# Mutating a helical minibinder against a DUF2513 protein, one trial at a time

The target is a DUF2513 domain-containing protein from Pseudomonadales, and the binder is an 83-residue helical minibinder. Every structure and every outcome here comes from computation: a prediction model judges how each mutation changes the interface, and nothing has been measured in a lab.

Target sequence: MSLSNIERFDEITGEVFAKLYLNFPVPCLLRAADYVASATVFNEHLGSDVPSEDAEFFFACIRWLEGSGYITAKAENGFYVAEAVLTSKGLEVLRAMPSSLQGKASIGERLGDTAARGGKEIARMLVSEALSLGTRIVGQQVGLVV

Starting binder sequence: SEEEIKLNYLRLGSQIKKNLLEELGFKALDEFLEILYKEDFRGSPREFIIKLGEKYKEFLKKKGFSEEKVKKAFKKAIERLQQ

Modelled complex:
Amino acid sequence: MSLSNIERFDEITGEVFAKLYLNFPVPCLLRAADYVASATVFNEHLGSDVPSEDAEFFFACIRWLEGSGYITAKAENGFYVAEAVLTSKGLEVLRAMPSSLQGKASIGERLGDTAARGGKEIARMLVSEALSLGTRIVGQQVGLVV
Amino acid sequence: SEEEIKLNYLRLGSQIKKNLLEELGFKALDEFLEILYKEDFRGSPREFIIKLGEKYKEFLKKKGFSEEKVKKAFKKAIERLQQ
């Protein structure tokens, strides 16, 4: 069964959140190859591997998370993103307790468990809850002039 | 921002250029900069790498490098980028 784009996004986001939460506040390098099955594809005309469409999807997820205020990151070169770290909003949603699961572990801690032991359906549910909480934190966002 | 995105692609294109020219032992700074500045910085890094790679390949073939030598150098240049 193939996953929808939303399901793929939720799984990638869960793994990214797990890594950044575990390492917070140390910036991380996020390689597309660690999150998608085939991050490169051989281009015969150039004679080289280039980023795949799956890698494009991974970086689209990262860009959305950054634009929505959950992470910051630096240079993207088609193979990895450097210096990824949770924002205060990202940390806040991951420190929250999940309403849909029993126990005292935060969303971020439970995502760490799913990254280590599997449980992609649980991870998708946790991501959905984290992002729902995040919409309530940034209800008055307007464009900033820098 | 648009400026940060543009700067990111200029850095990526310049790094690919640097790696490629080092693999070939060739210096053509001005022409490569002109190619890089004319590239469309919209789209994904995948699309950018492919489009820039095509223009760099065509330029180097005009300078007398064989297609096989350019492909080999480009492969190594991209491998270095992934490190």

In the starting model, three of the binder's helices touch the target. Helix 1 reaches the loop around Glu76 and Asn77 through Asn8 and Leu12. Helix 3 carries Arg46, Ile49 and Ile50, which cover Val50, Pro51, Glu56 and Phe79 on the target, while Glu54 and Lys57 sit by target His45. Helix 4 lays Lys71 and Phe74 along target residues 44 to 48, and its last turns rest on Phe79.

Each trial below is compared with the baseline, meaning the best design so far. To test your intuition, guess from the heading before reading on.

## Trial 1: Ser44Glu and Glu54Arg

Making Ser44Glu and Glu54Arg together is expected to hurt binding badly, so the baseline stays as it is. Ser44, in the loop before helix 3, hydrogen-bonds to target Glu56 and packs against it. Glu54, on helix 3, packs against target His45. The model finds no reliable placement for the altered binder, so its new contacts can't be read. A likely contributor is charge, since Glu44 would put a second negative group beside Glu56. The trial can't say how much of the loss belongs to Arg54.

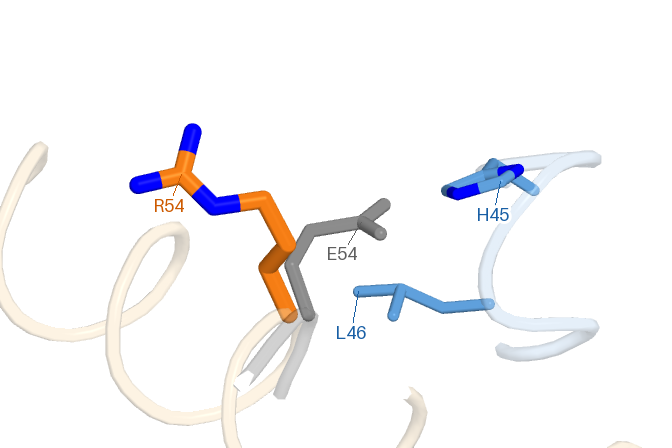
Glu54Arg modelled onto the earlier pose, with the old side chain in gray, the new one in orange and target residues His45 and Leu46 in blue. Throughout, dashed lines are the polar contacts of just the one model drawn; the text goes by what most predictions agree on, which may be fewer bonds.

## Trial 2: Leu12Tyr, Lys71Gln and Leu81Ile

With Leu12Tyr, Lys71Gln and Leu81Ile combined, predicted affinity decreases, and the baseline is kept. In the baseline, Leu12 on helix 1 packs against target Asn77, and Leu81 near the end of helix 4 packs against Phe79. Lys71, at the start of the helix 4 contacts, hydrogen-bonds to the backbone of target Glu44 and covers Leu46 and Gly47. The new pose is too uncertain to show which of these contacts survive. One possible factor is that Gln71 is shorter than lysine and has no charge, but the three changes can't be separated.

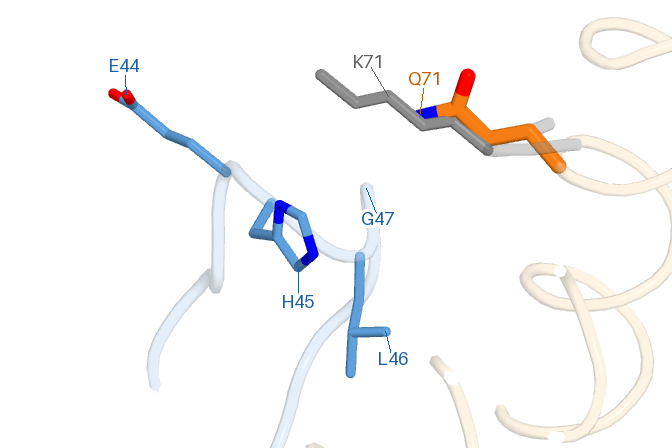
Lys71Gln beside target residues Glu44, His45, Leu46 and Gly47.

## Trial 3: Gly53Asn and Lys71Leu

The pair Gly53Asn and Lys71Leu is predicted to impair binding severely, which leaves the baseline unchanged. Gly53 lies on helix 3, where it only grazes target Leu46. Lys71 still has the role described in Trial 2, a hydrogen bond to the Glu44 backbone plus packing on Leu46 and Gly47. Once again the model offers no trustworthy pose. Leucine can't form a side-chain hydrogen bond, so losing the one to Glu44 probably matters, although Asn53 also adds bulk where there was none and may share the blame.

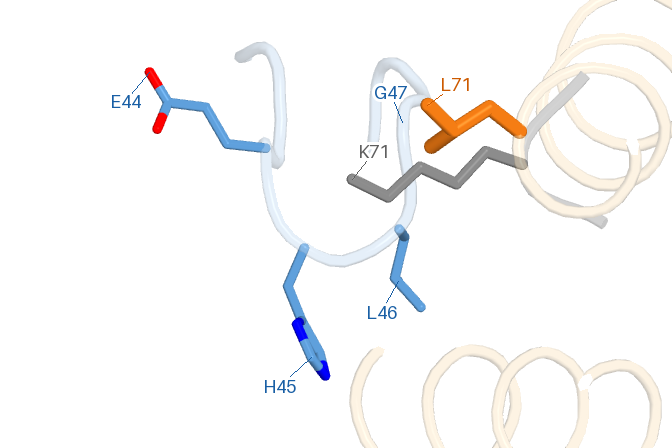
Lys71Leu modelled onto the earlier pose, near target residues Glu44, His45, Leu46 and Gly47.

## Trial 4: Asn8Asp

Asn8Asp, made alone, is expected to hurt binding a great deal, and the baseline stands. Asn8 sits on helix 1, and its side chain hydrogen-bonds to the backbone of target Glu76. Aspartate is almost the same size but carries a negative charge. The complex no longer settles into a confident pose, so the fate of that hydrogen bond is unknown. The likeliest reason is electrostatic: a neutral side chain suits a spot next to an acidic target residue better than a negative one does. As a single mutation, this is a cleaner lesson than the groups before it.

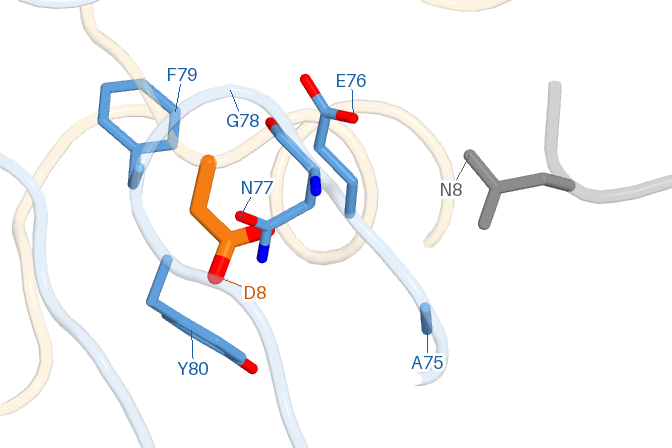
Asn8Asp modelled onto the earlier pose, with target residues Ala75 through Tyr80.

## Trial 5: Arg46Asn, Lys71Ile and Leu81Gln

Predicted affinity decreases sharply when Arg46Asn, Lys71Ile and Leu81Gln are made together, so none is carried forward. Arg46, on helix 3, does several jobs at once: it hydrogen-bonds to the backbone of target Pro51, packs on Pro51 and Glu56, and forms a salt bridge with Glu56. Lys71 and Leu81 hold their places against the Glu44 to Gly47 stretch and Phe79. No dependable pose emerges for the variant. Asparagine is shorter and uncharged, so it can't replace the salt bridge, which may explain part of the drop. The other two changes also remove baseline side chains from the interface, and their shares remain unknown.

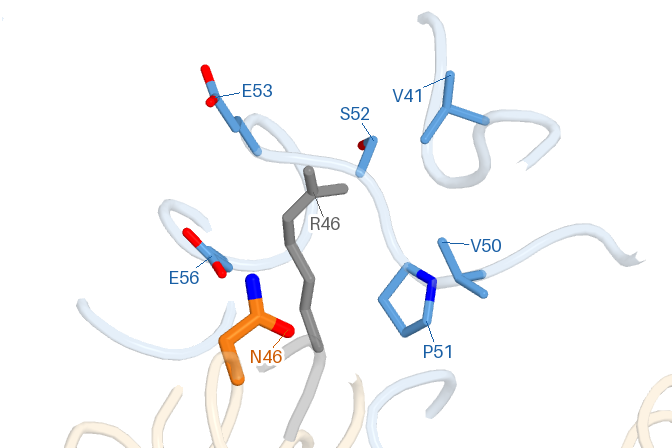
Arg46Asn modelled onto the earlier pose, around target residues Val41, Val50, Pro51, Ser52, Glu53 and Glu56.

## Trial 6: Asn8Arg, Ile49Phe and Gln82Met

Asn8Arg, Ile49Phe and Gln82Met as a set are predicted to impair binding, and the baseline remains in place. Asn8 is the helix 1 residue that hydrogen-bonds to the Glu76 backbone. Ile49, on helix 3, packs on target Pro51 and Phe79. Gln82, at the end of helix 4, uses its backbone to hydrogen-bond with target Arg31 while its side chain rests on Phe79. The altered complex has no clear pose. Phenylalanine is bulkier than isoleucine and may not fit between Pro51 and Phe79, but this trial doesn't isolate it.

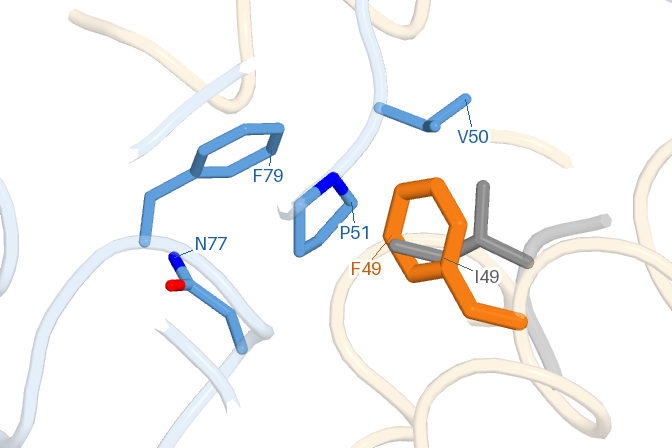
Ile49Phe beside target residues Val50, Pro51, Asn77 and Phe79.

## Trial 7: Glu47Lys

The single mutation Glu47Lys is predicted to improve binding, and it becomes part of the baseline. Glu47 sits on helix 3 close to target Glu56, which places two negative charges near each other. Lys47 makes only slight contact with Glu56, so no strong new interaction appears there. The gain probably comes from removing the repulsion and putting a positive charge near an acidic residue. Elsewhere, the backbone of Leu81 picks up a hydrogen bond to target Asn77.

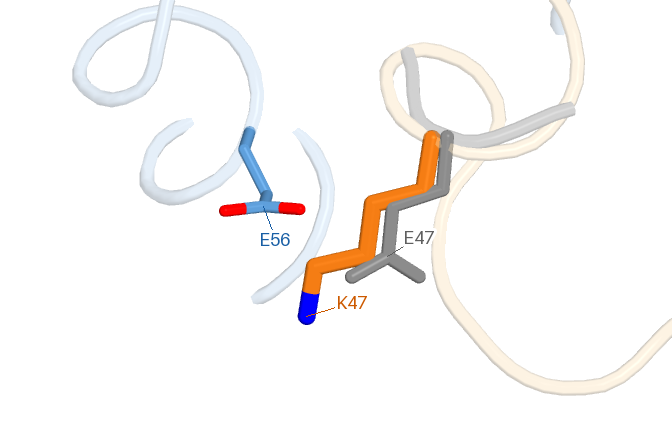
Glu47Lys facing target residue Glu56.

## Trial 8: Lys75Arg and Gln82Met

Lys75Arg and Gln82Met, added together, are expected to help, and both join the baseline. On helix 4, Lys75 barely meets target Gly47 and Ser48, whereas Arg75 packs on Ser48. Met82 keeps what Gln82 had, both the backbone hydrogen bond to Arg31 and the packing on Phe79. Lys57 on helix 3 also gains a hydrogen bond to the His45 side chain and packs against it. Arginine's larger side chain plausibly accounts for the fuller contact at Ser48, though the benefit can't be divided between the two mutations. Met82 was also in Trial 6, so that setback need not be its doing.

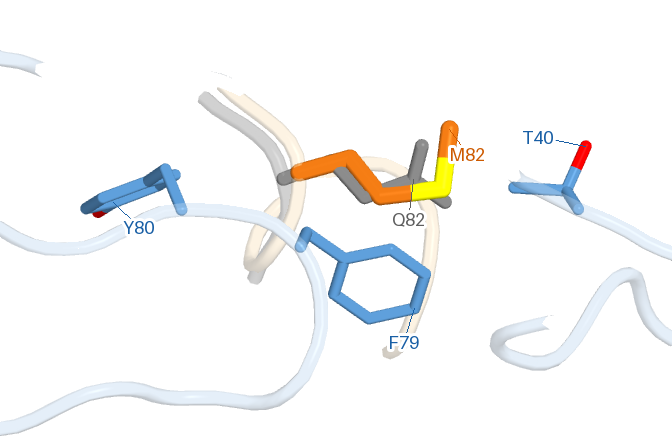
Gln82Met with target residues Thr40, Phe79 and Tyr80.

## Trial 9: Lys17Ala, Glu39Met and Leu81Val

Together, Lys17Ala, Glu39Met and Leu81Val are predicted to improve binding, so all three are carried forward. Position 17 on helix 1 and position 39 in a loop have no steady contact with the target before or after the change. Leu81 packs on target Asn77 and Phe79, and the smaller Val81 keeps only Phe79. Binder Glu4 also ends up near target Glu66, a pairing of like charges that should not help. The contacts therefore don't explain the gain, and the trial doesn't show which mutation is responsible.

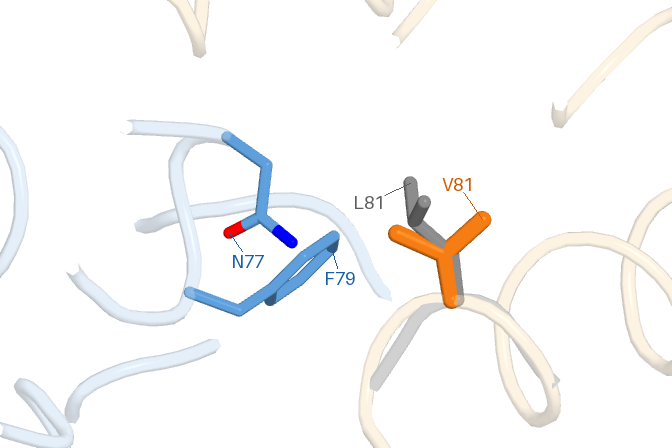
Leu81Val at target residues Asn77 and Phe79.

## Trial 10: Glu54Leu, Lys57Arg and Arg75Glu

Predicted affinity decreases with Glu54Leu, Lys57Arg and Arg75Glu in place, and the baseline doesn't move. Leu54 leaves target His45 and packs on Leu46 instead. Arg57 keeps the hydrogen bond to the His45 backbone but loses the one to its side chain. Glu75 merely brushes Gly47 and Ser48, where Arg75 packed on Ser48. Nearby, Phe74 gives up Ser48 while Ile78 gains it. The weaker hold on His45 is a reasonable suspect, but three mutations changed at once.

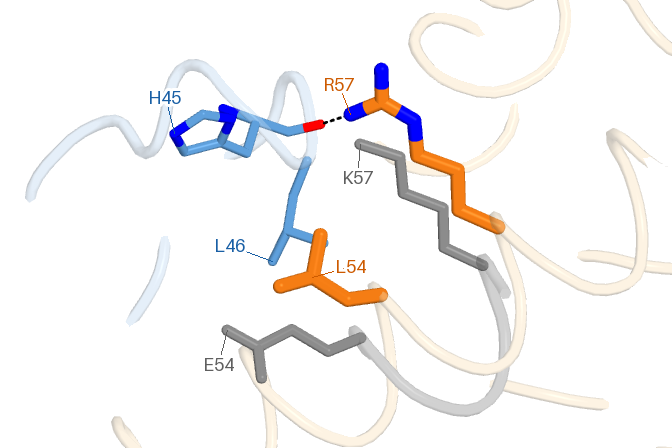
Glu54Leu and Lys57Arg around target residues His45 and Leu46.

## Trial 11: Arg75Tyr

Arg75Tyr leaves predicted affinity about the same, and the baseline keeps Arg75. This helix 4 residue packs on target Ser48 as arginine, and it does so again as tyrosine. The two side chains differ in charge and aromaticity, but both are large, and size may be what this contact mostly needs.

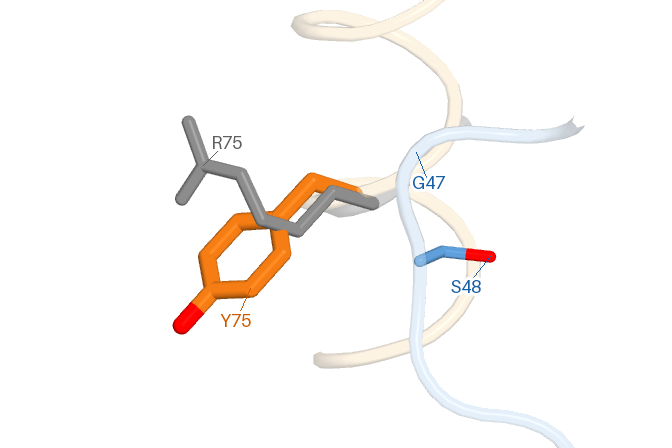
Arg75Tyr next to target residues Gly47 and Ser48.

## Trial 12: Tyr9Leu

Tyr9Leu on its own is expected to help, and it enters the baseline. Tyr9, on helix 1, has only a faint contact with target Arg63, and Leu9 has no steady contact at all. Little is lost at this position, then, while two neighbors on the binder do more: Asn8 now packs on target Glu76, and Ile50 packs on Leu46. Those gains fit the better prediction, but the contacts don't show why a change at position 9 should produce them.

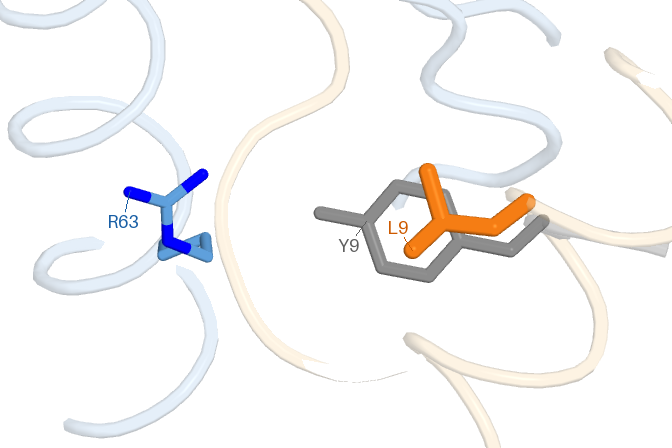
Tyr9Leu near target residue Arg63.

## Trial 13: Leu12Ser

Leu12Ser is predicted to impair binding, so the baseline retains leucine. Leu12 packs on target Asn77 from helix 1. Ser12 is smaller and polar, and it only skims Glu76 and Asn77. Binder Pro45 also loses its packing on Asn77. The simplest inference is that serine is too small to fill the space leucine occupied.

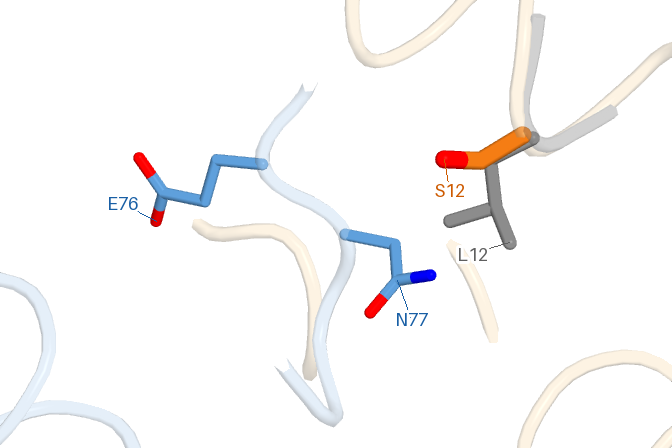
Leu12Ser with target residues Glu76 and Asn77.

## Trial 14: Gly53Lys

Gly53Lys is expected to hurt binding severely, and the baseline is unchanged. Glycine at this helix 3 position hardly meets target Leu46, while Lys53 packs on it. Arg11 also gains packing on Ala75, and Arg46 on Val50. Against that, Ser44 stops packing on Glu56, Arg46 loses its hydrogen bond to the Pro51 backbone, and Ile50 no longer packs on Val50. A long side chain here probably disturbs the better contacts around it.

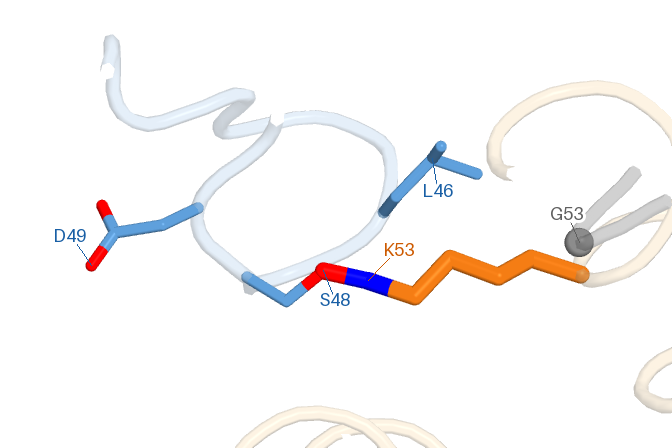
Gly53Lys beside target residues Leu46, Ser48 and Asp49.

## Trial 15: Gly53Ala

Even the small step of Gly53Ala is predicted to impair binding, and glycine stays in the baseline. Ala53 gains packing on target Leu46. At the same time, Glu54 and Lys57 both lose their packing on His45, and Arg75 loses Ser48. As with lysine, the local gain comes with losses nearby, which suggests there is little room for any side chain at position 53.

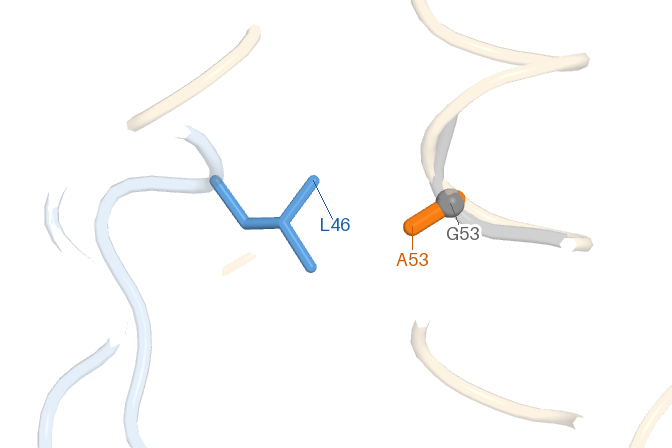
Gly53Ala against target residue Leu46.

## Trial 16: Arg46Phe and Ile50Ser

The combination of Arg46Phe and Ile50Ser sends predicted affinity down by a large margin, and the baseline holds. Arg46 hydrogen-bonds to the Pro51 backbone and packs on Pro51 and Glu56, while Ile50 packs on Leu46 and Val50. The variant has no dependable pose. Phenylalanine has neither the charge nor the hydrogen-bonding ability of arginine, and serine is a small polar stand-in for a greasy side chain. Either change could plausibly do harm, and the trial doesn't rank them.

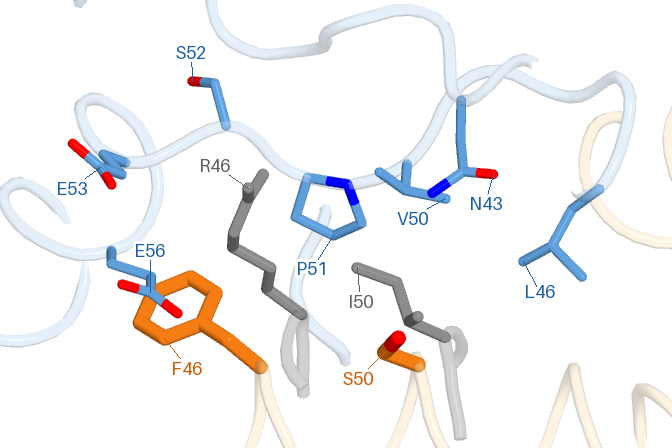
Arg46Phe and Ile50Ser modelled onto the earlier pose, near target residues including Leu46, Val50, Pro51 and Glu56.

## The final design

The best design overall is the baseline set in Trial 12. It carries Tyr9Leu, Lys17Ala, Glu39Met, Glu47Lys, Lys75Arg, Leu81Val and Gln82Met, and its predicted binding is far better than that of the start.

Final binder sequence: SEEEIKLNLLRLGSQIAKNLLEELGFKALDEFLEILYKMDFRGSPRKFIIKLGEKYKEFLKKKGFSEEKVKKAFRKAIERVMQ

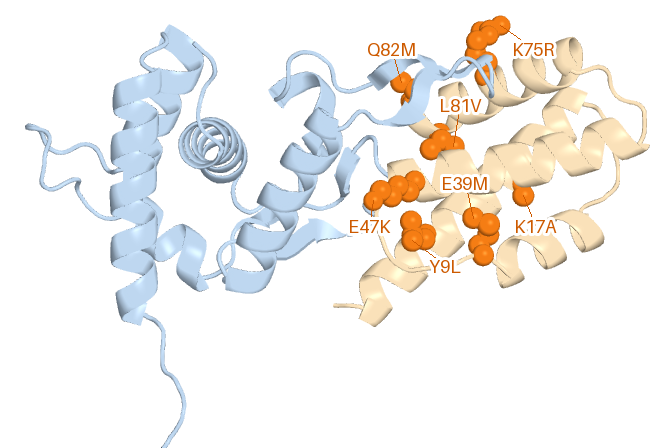
The whole final complex, with the target in pale blue, the binder in pale orange and the side chains that differ from the start as orange spheres.

## What this target wants from a binder

On helix 1, the predictions favor a neutral asparagine at position 8, beside Glu76, and a greasy leucine at position 12, against Asn77. Asp8 and Ser12 each lose on their own. Leucine also beats tyrosine at position 9, for reasons the contacts leave open.

Around target Glu56, they favor positive charge and warn against negative charge. Lys47 is the clearest case. Arg46 also looks important, as both groups that replace it do very badly, and so does the group that puts glutamate at position 44. Ile49 and Ile50 supply greasy contact with Leu46, Val50, Pro51 and Phe79, though their replacements were only tried in company.

Position 53 should stay glycine: alanine and lysine each lose alone, and asparagine loses as part of a pair. Near His45, Glu54 and Lys57 are best left alone, with the caution that their replacements were also tested only in groups.

On helix 4, lysine is the safest choice at position 71, since every group that replaces it loses. Position 75 accepts a large side chain, whether arginine or tyrosine. Against Phe79, valine at 81 and methionine at 82 both belong to groups that gain, but neither has been shown to help by itself.